User: I have a minibinder against an isomerase from Catenulispora.

Target: MTYYADLTPYEFLPDTVPDGTELLNVGWLELGQEFPTGPTDPEFLTNLITLAADHVTAVTRGFHTCRLPHRFEDNFQFGAVYGSRLLFLGHAEIRVTAADGRCLAAPTLVVHYVRDHAYLPPDPFLEAVRAMRVAGR

Starting design: NQYDILYRVLKEGDYTENELEYFKKPFRYLHRKMPELYRDTIRHLAKALGESYEEIKRLVEKAFFQ

Structure prediction before any mutation:
Amino acid sequence: MTYYADLTPYEFLPDTVPDGTELLNVGWLELGQEFPTGPTDPEFLTNLITLAADHVTAVTRGFHTCRLPHRFEDNFQFGAVYGSRLLFLGHAEIRVTAADGRCLAAPTLVVHYVRDHAYLPPDPFLEAVRAMRVAGR
Amino acid sequence: NQYDILYRVLKEGDYTENELEYFKKPFRYLHRKMPELYRDTIRHLAKALGESYEEIKRLVEKAFFQ
């Protein structure tokens, strides 16, 4: 998994970025790189999972894996519960539009980071996800 | 999409070791920790793939629980 600092220019799949779009990184974490931690409200996580289930883009055949330390041998890093189904994480992106018009791209693995590593995304991402403002709509 | 990849893993056996582990771990976790969701997941897959519940159950057991 390639590390990108939050709110820096997106670089992972440049051919997937629409012309004229400012796209910024959110949640491209890696072992040995600091990231903000803190609580997120349940509405944010619910919306984030809905986005990862129903509104993904940049789908790839490969997948991102979590290299961060886990406190339990038994972890759910590749999955999330969405209603009555198992959602797999790590081979797609969530792209949302921030209030200022800039687009933000996160790997779907960000669900695991928020849920299991207490990752606190930047405020523009929190707001865009709560608003369910899917990019390109 | 992730269902297309899972279909290939379950039905065709054409997968890398990383693809196998990617799908295997969540199914084993559900079977152990959340058995009702495990059954619902099999049911959902059966509907999505146009197969019977018993056939999907058999494929999952063969691929992930040998």

How does it sit?

Model: The structures and outcomes here are all computed predictions, not laboratory measurements. The binder's second helix lays Tyr22, Phe23, Pro26, Tyr29 and Leu30 across a hydrophobic patch formed by the target's Phe63, Phe76, Phe78, Leu86 and Phe88. The other two helices add flanking contacts, and binder Glu19 forms a salt bridge with target Arg61. Throughout, residues numbered above 60 are the target's, and lower ones the binder's.

User: Leu30 rests against target Phe76 and Leu86. What does L30K do?

Model: The modelled interaction gets weaker, and the mutant cannot be placed reliably on the target. Burying a charge between those nonpolar side chains is probably costly.

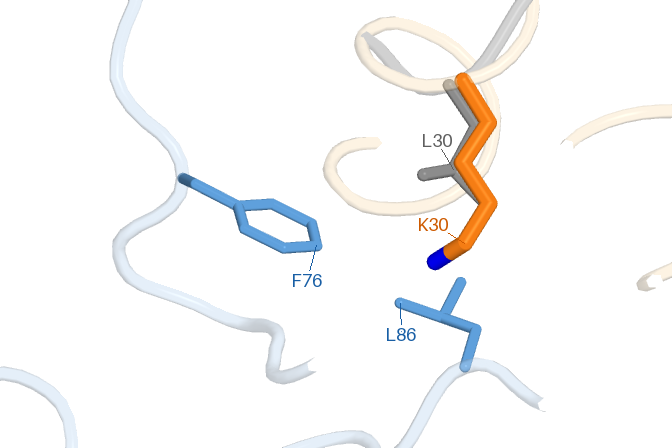
L30K overlaid on the parent's pose beside Phe76 and Leu86, with the old side chain gray, the new one orange and target residues blue. Throughout, dashed lines are the polar contacts of just the one model drawn; the text goes by what most predictions agree on, which may be fewer bonds.

User: What about H44N, where the third helix meets target Arg85?

Model: Predicted strength stays about level, so His44 remains. Asparagine hydrogen-bonds to the backbone of Ser84 but gives up the packing against Arg85, apparently an even trade.

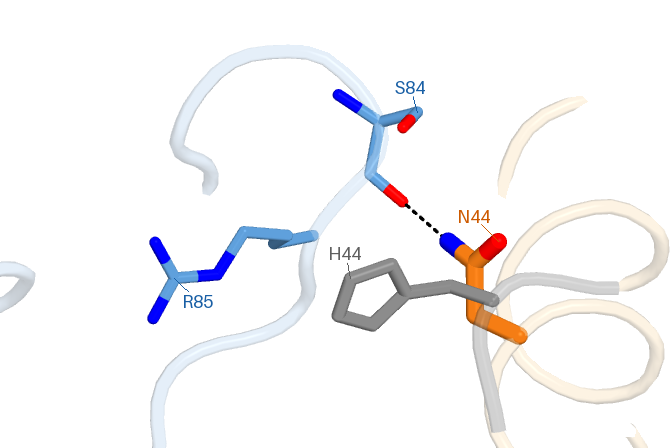
H44N beside target Ser84 and Arg85.

User: Pro26 touches target Phe78, Leu86 and Phe88. How does P26F fare?

Model: It strengthens the modelled interaction, and this mutant becomes the parent sequence. Phe26 keeps those partners and also reaches Phe76, while some peripheral contacts rearrange. The larger ring likely fills the patch better, and removing proline may also steady the helix.

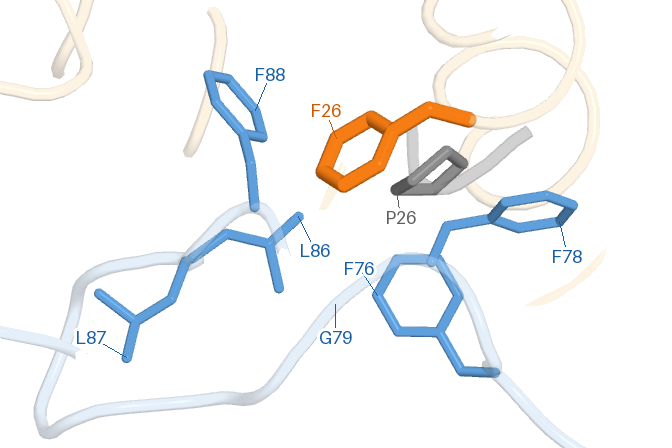
P26F among target Phe76, Phe78, Leu86 and Phe88.

User: Next door, Lys25 leans on target Phe78. What happens with K25R?

Model: Little changes in the modelled interaction, and lysine stays. Arginine lies against the same ring, suggesting that either long side chain serves.

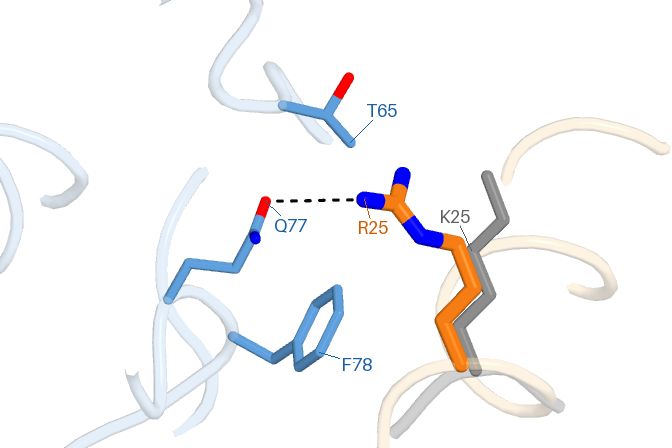
K25R near target Thr65, Gln77 and Phe78.

User: And L30I, back at the contact with target Phe76 and Leu86?

Model: The modelled interaction gets stronger, so Ile30 joins the parent sequence. Its partners are the same, so the contacts alone don't explain the gain; isoleucine's branching may simply fit more snugly.

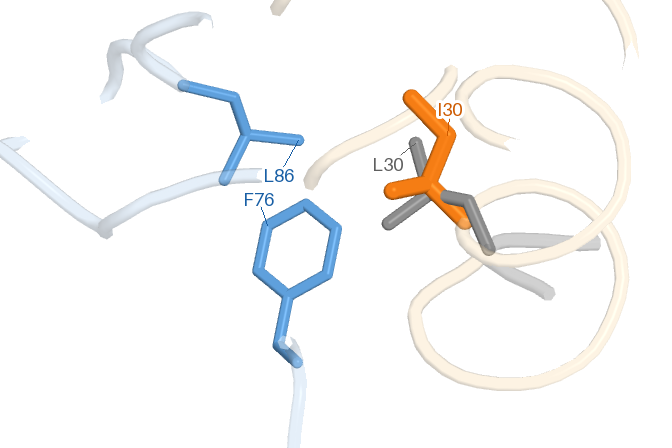
L30I against target Phe76 and Leu86.

User: Tyr29 now contacts target Phe76 and Phe78 and hydrogen-bonds to the backbone of Asp74. What does Y29S do?

Model: This mutation weakens the modelled interaction. Serine only grazes the two rings, and is probably too short to replace the aromatic packing.

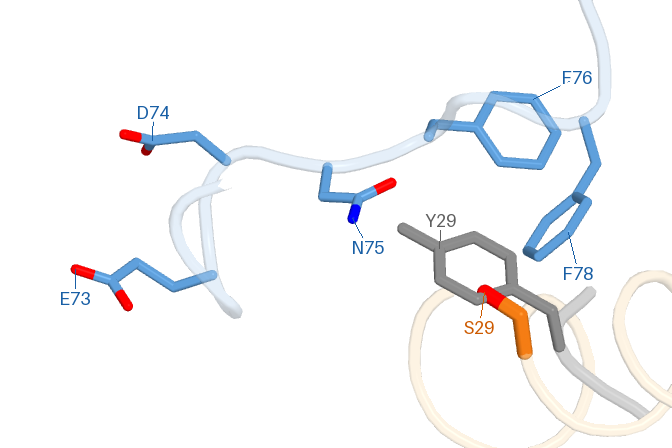
Y29S near target Asp74, Phe76 and Phe78.

User: Tyr22 sits among target Phe63, Phe78 and Phe88, with hydrogen bonds to the backbones of Phe78 and Leu89. What about Y22F?

Model: The modelled interaction holds steady, and the parent sequence keeps tyrosine. Phenylalanine loses the hydrogen bonds but preserves the packing, which suggests the ring matters more than the hydroxyl.

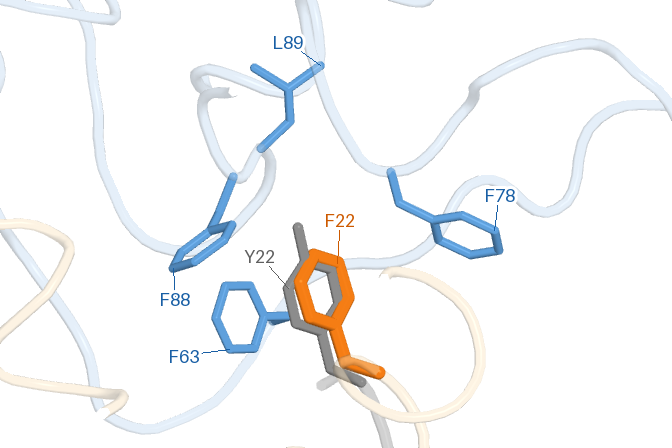
Y22F with target Phe63, Phe78, Phe88 and Leu89.

User: Suppose F23Y and Y29S come together. Phe23 meets target Phe63 and Phe88, while Tyr29 meets Asp74, Phe76 and Phe78.

Model: The modelled interaction gets much weaker. Tyr23 retains its neighbours, but Ser29 has no lasting contact, and binder Lys25 and Phe26 lose touch with Phe78 and Phe76, respectively. The drop exceeds that of Y29S alone, so F23Y probably adds to the damage.

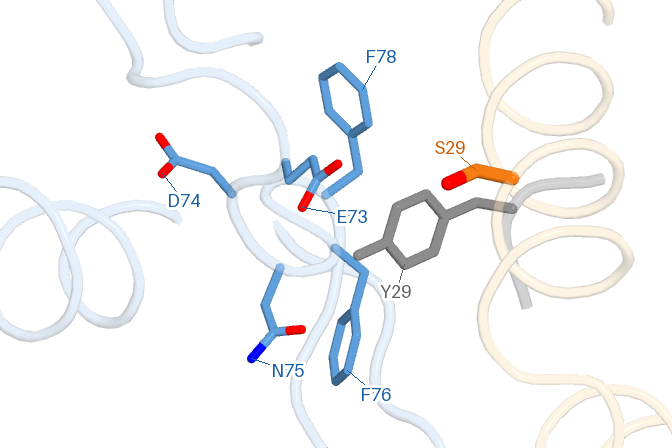
Y29S in the double mutant, near target Asp74, Phe76 and Phe78.

User: What if Y29S, at that same aromatic contact, is paired with K33R? Lys33 has no consistent target partner.

Model: Compared with the parent sequence, the modelled interaction is weaker. Arg33 forms a salt bridge with Asp74, and Ser29 hydrogen-bonds to Asp74 and touches Asn75. These polar gains seem unable to offset the missing tyrosine ring and Phe26's lost contact with Phe76.

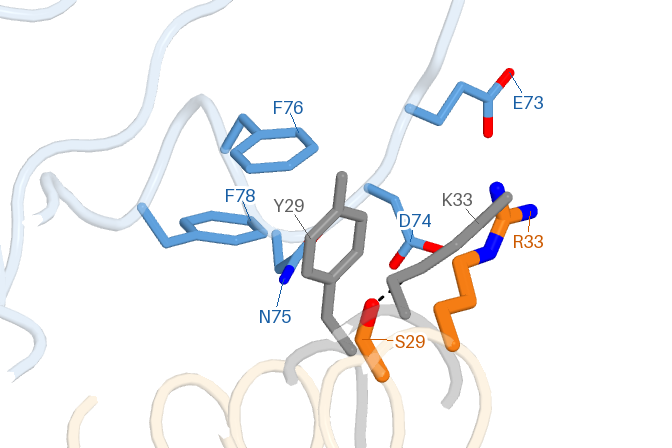
Y29S and K33R near target Asp74, Asn75, Phe76 and Phe78.

User: How does F23Y do alone, against target Phe63 and Phe88?

Model: It weakens the modelled interaction. The ring keeps both partners, and the shifts elsewhere offer no clear explanation. Possibly the added hydroxyl is poorly accommodated in these nonpolar surroundings.

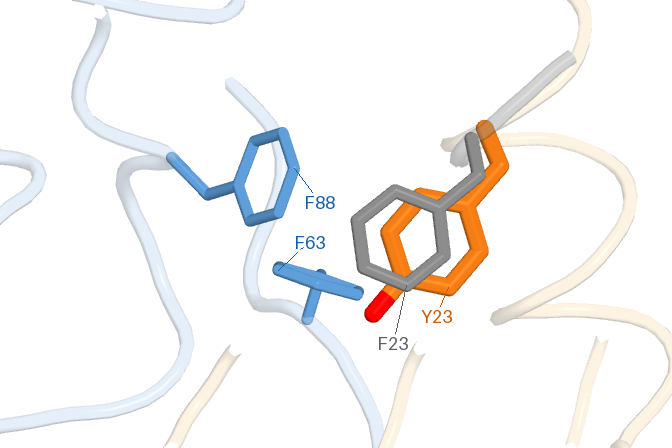
F23Y beside target Phe63 and Phe88.

User: Asn18 hydrogen-bonds to the backbone of target Phe63, and Leu37, in the third helix, touches Val81 and Leu86. What do N18S and L37A do together?

Model: The pair gives a stronger modelled interaction, and both enter the parent sequence. Ser18 keeps the hydrogen bond, Ala37 touches only Leu86, and binder Thr16 gains packing and a hydrogen bond to the backbone of Arg61. Smaller side chains may let the binder settle differently, but neither mutation can be credited separately.

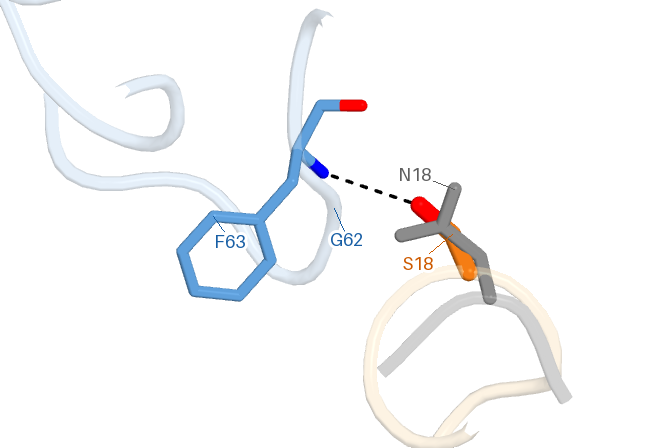
N18S beside target Gly62 and Phe63.

User: Further along the third helix, Thr41 just brushes target Leu86. What about T41M?

Model: The modelled interaction weakens sharply. Methionine presses against Leu86 and Phe88, but binder His44 loses its contacts with Ser84 and Arg85. The extra bulk may push this helix away from the target.

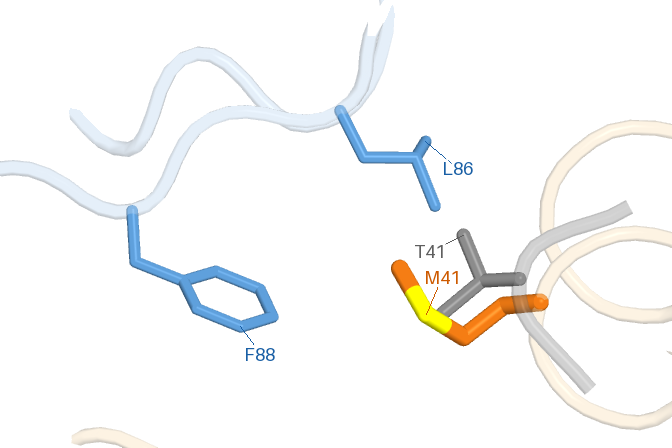
T41M with target Leu86 and Phe88.

User: In the first helix, Arg8 lies against target Arg61, another positive charge. Does R8L change anything?

Model: Predicted strength is about the same, so Arg8 stays. Leucine removes the repulsion but hardly reaches Arg61. Binder Glu19 gains a hydrogen bond to the backbone of Gly62 while Thr16 loses its bond to Arg61, so the effects may cancel.

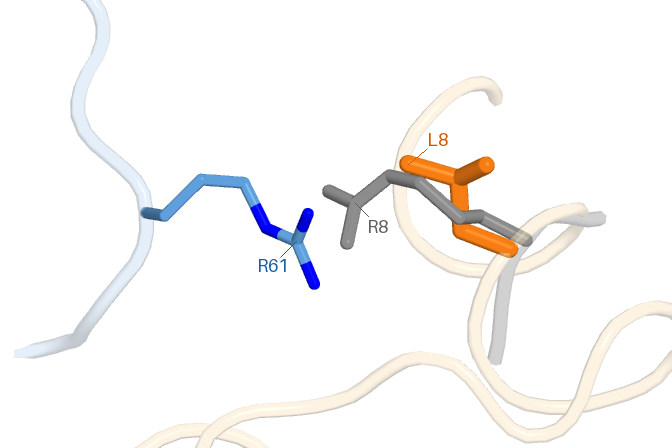
R8L beside target Arg61.

User: What does F23A do to the contact with target Phe63 and Phe88?

Model: It makes the modelled interaction far weaker, leaving no dependable binding pose. A methyl group presumably cannot fill the space the ring occupies.

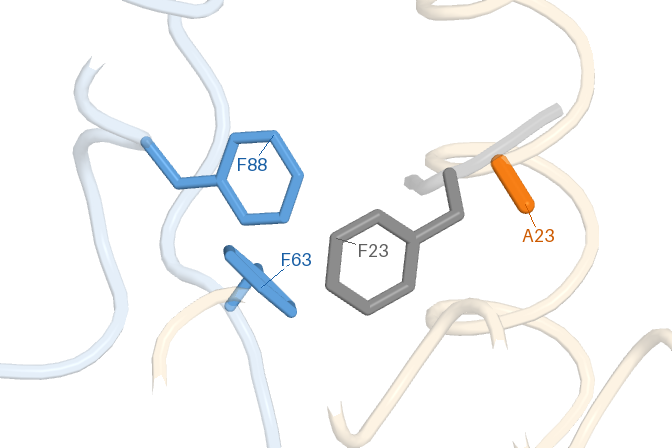
F23A near target Phe63 and Phe88.

User: And I30W, where isoleucine meets target Phe76 and Leu86?

Model: The modelled interaction comes out weaker. Tryptophan reaches Phe78, Gly79, Val81 and Leu86 and hydrogen-bonds to the backbone of Phe78. However, both it and Phe26 lose Phe76, and the Glu19 salt bridge breaks. It is probably large enough to displace its neighbours.

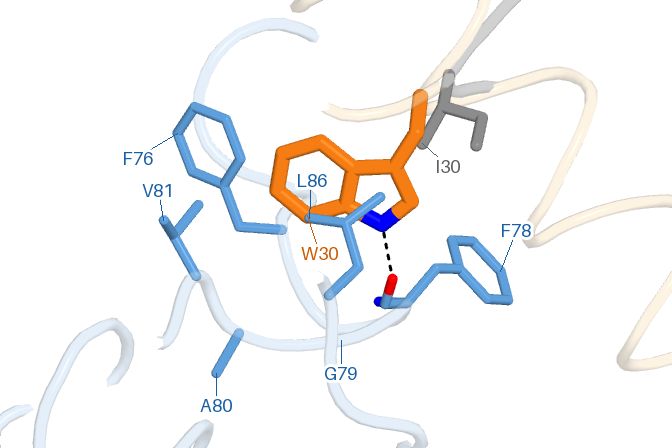
I30W among target Phe76, Phe78, Gly79, Val81 and Leu86.

User: Phe26 spans target Phe76, Phe78, Leu86 and Phe88. How does F26Q fare?

Model: The modelled interaction loses a great deal of strength, and the binder's placement becomes uncertain. A polar amide is likely a poor substitute for a ring in the middle of this patch.

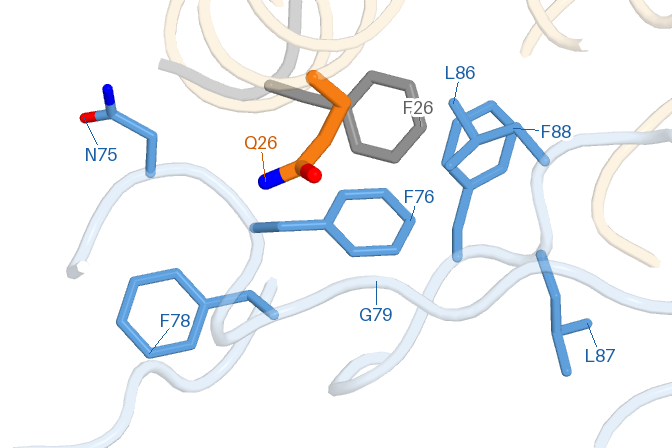
F26Q among target Phe76, Phe78, Leu86 and Phe88.

User: What about R8Q with E19A? Arg8 touches target Arg61, while Glu19 salt-bridges to it and rests on Phe63.

Model: The modelled interaction is essentially unchanged, and neither mutation is kept. Gln8 makes no stable contact, Ala19 still touches Phe63, and binder Thr16 picks up Gly62. Losing a repulsion may balance losing an attraction, or both may matter little.

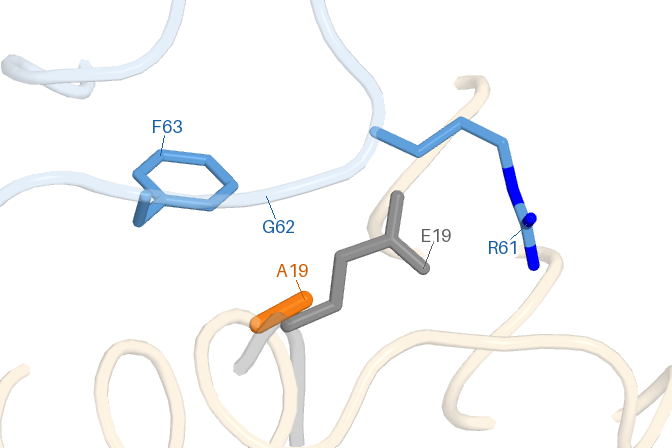
E19A near target Arg61, Gly62 and Phe63.

User: Which design comes out best, and what does this target want?

Model: The best carries N18S, P26F, L30I and L37A, with a confidently predicted interface and a much stronger modelled interaction than the start.

Final design: NQYDILYRVLKEGDYTESELEYFKKFFRYIHRKMPEAYRDTIRHLAKALGESYEEIKRLVEKAFFQ

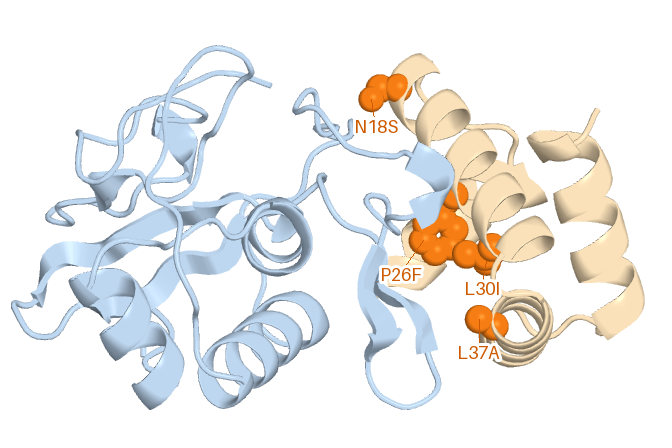
The final complex, with the target pale blue, the binder pale orange and side chains that differ from the start as orange spheres.

The predictions favor a helix that covers the target's phenylalanine-rich patch with closely fitting hydrophobic side chains. That means phenylalanine at binder positions 23 and 26, tyrosine rather than serine at 29, and either aromatic residue at 22. Position 30 prefers a medium-sized nonpolar side chain, with isoleucine the best tried. Ser18 and Ala37 are favored as a pair, while the peripheral positions 8, 19, 25 and 44 tolerate the substitutions tried.

They argue against shrinking the central rings, adding polarity or charge at 23, 26 or 30, and introducing bulk such as Trp30 or Met41, whose new contacts come at the expense of existing ones.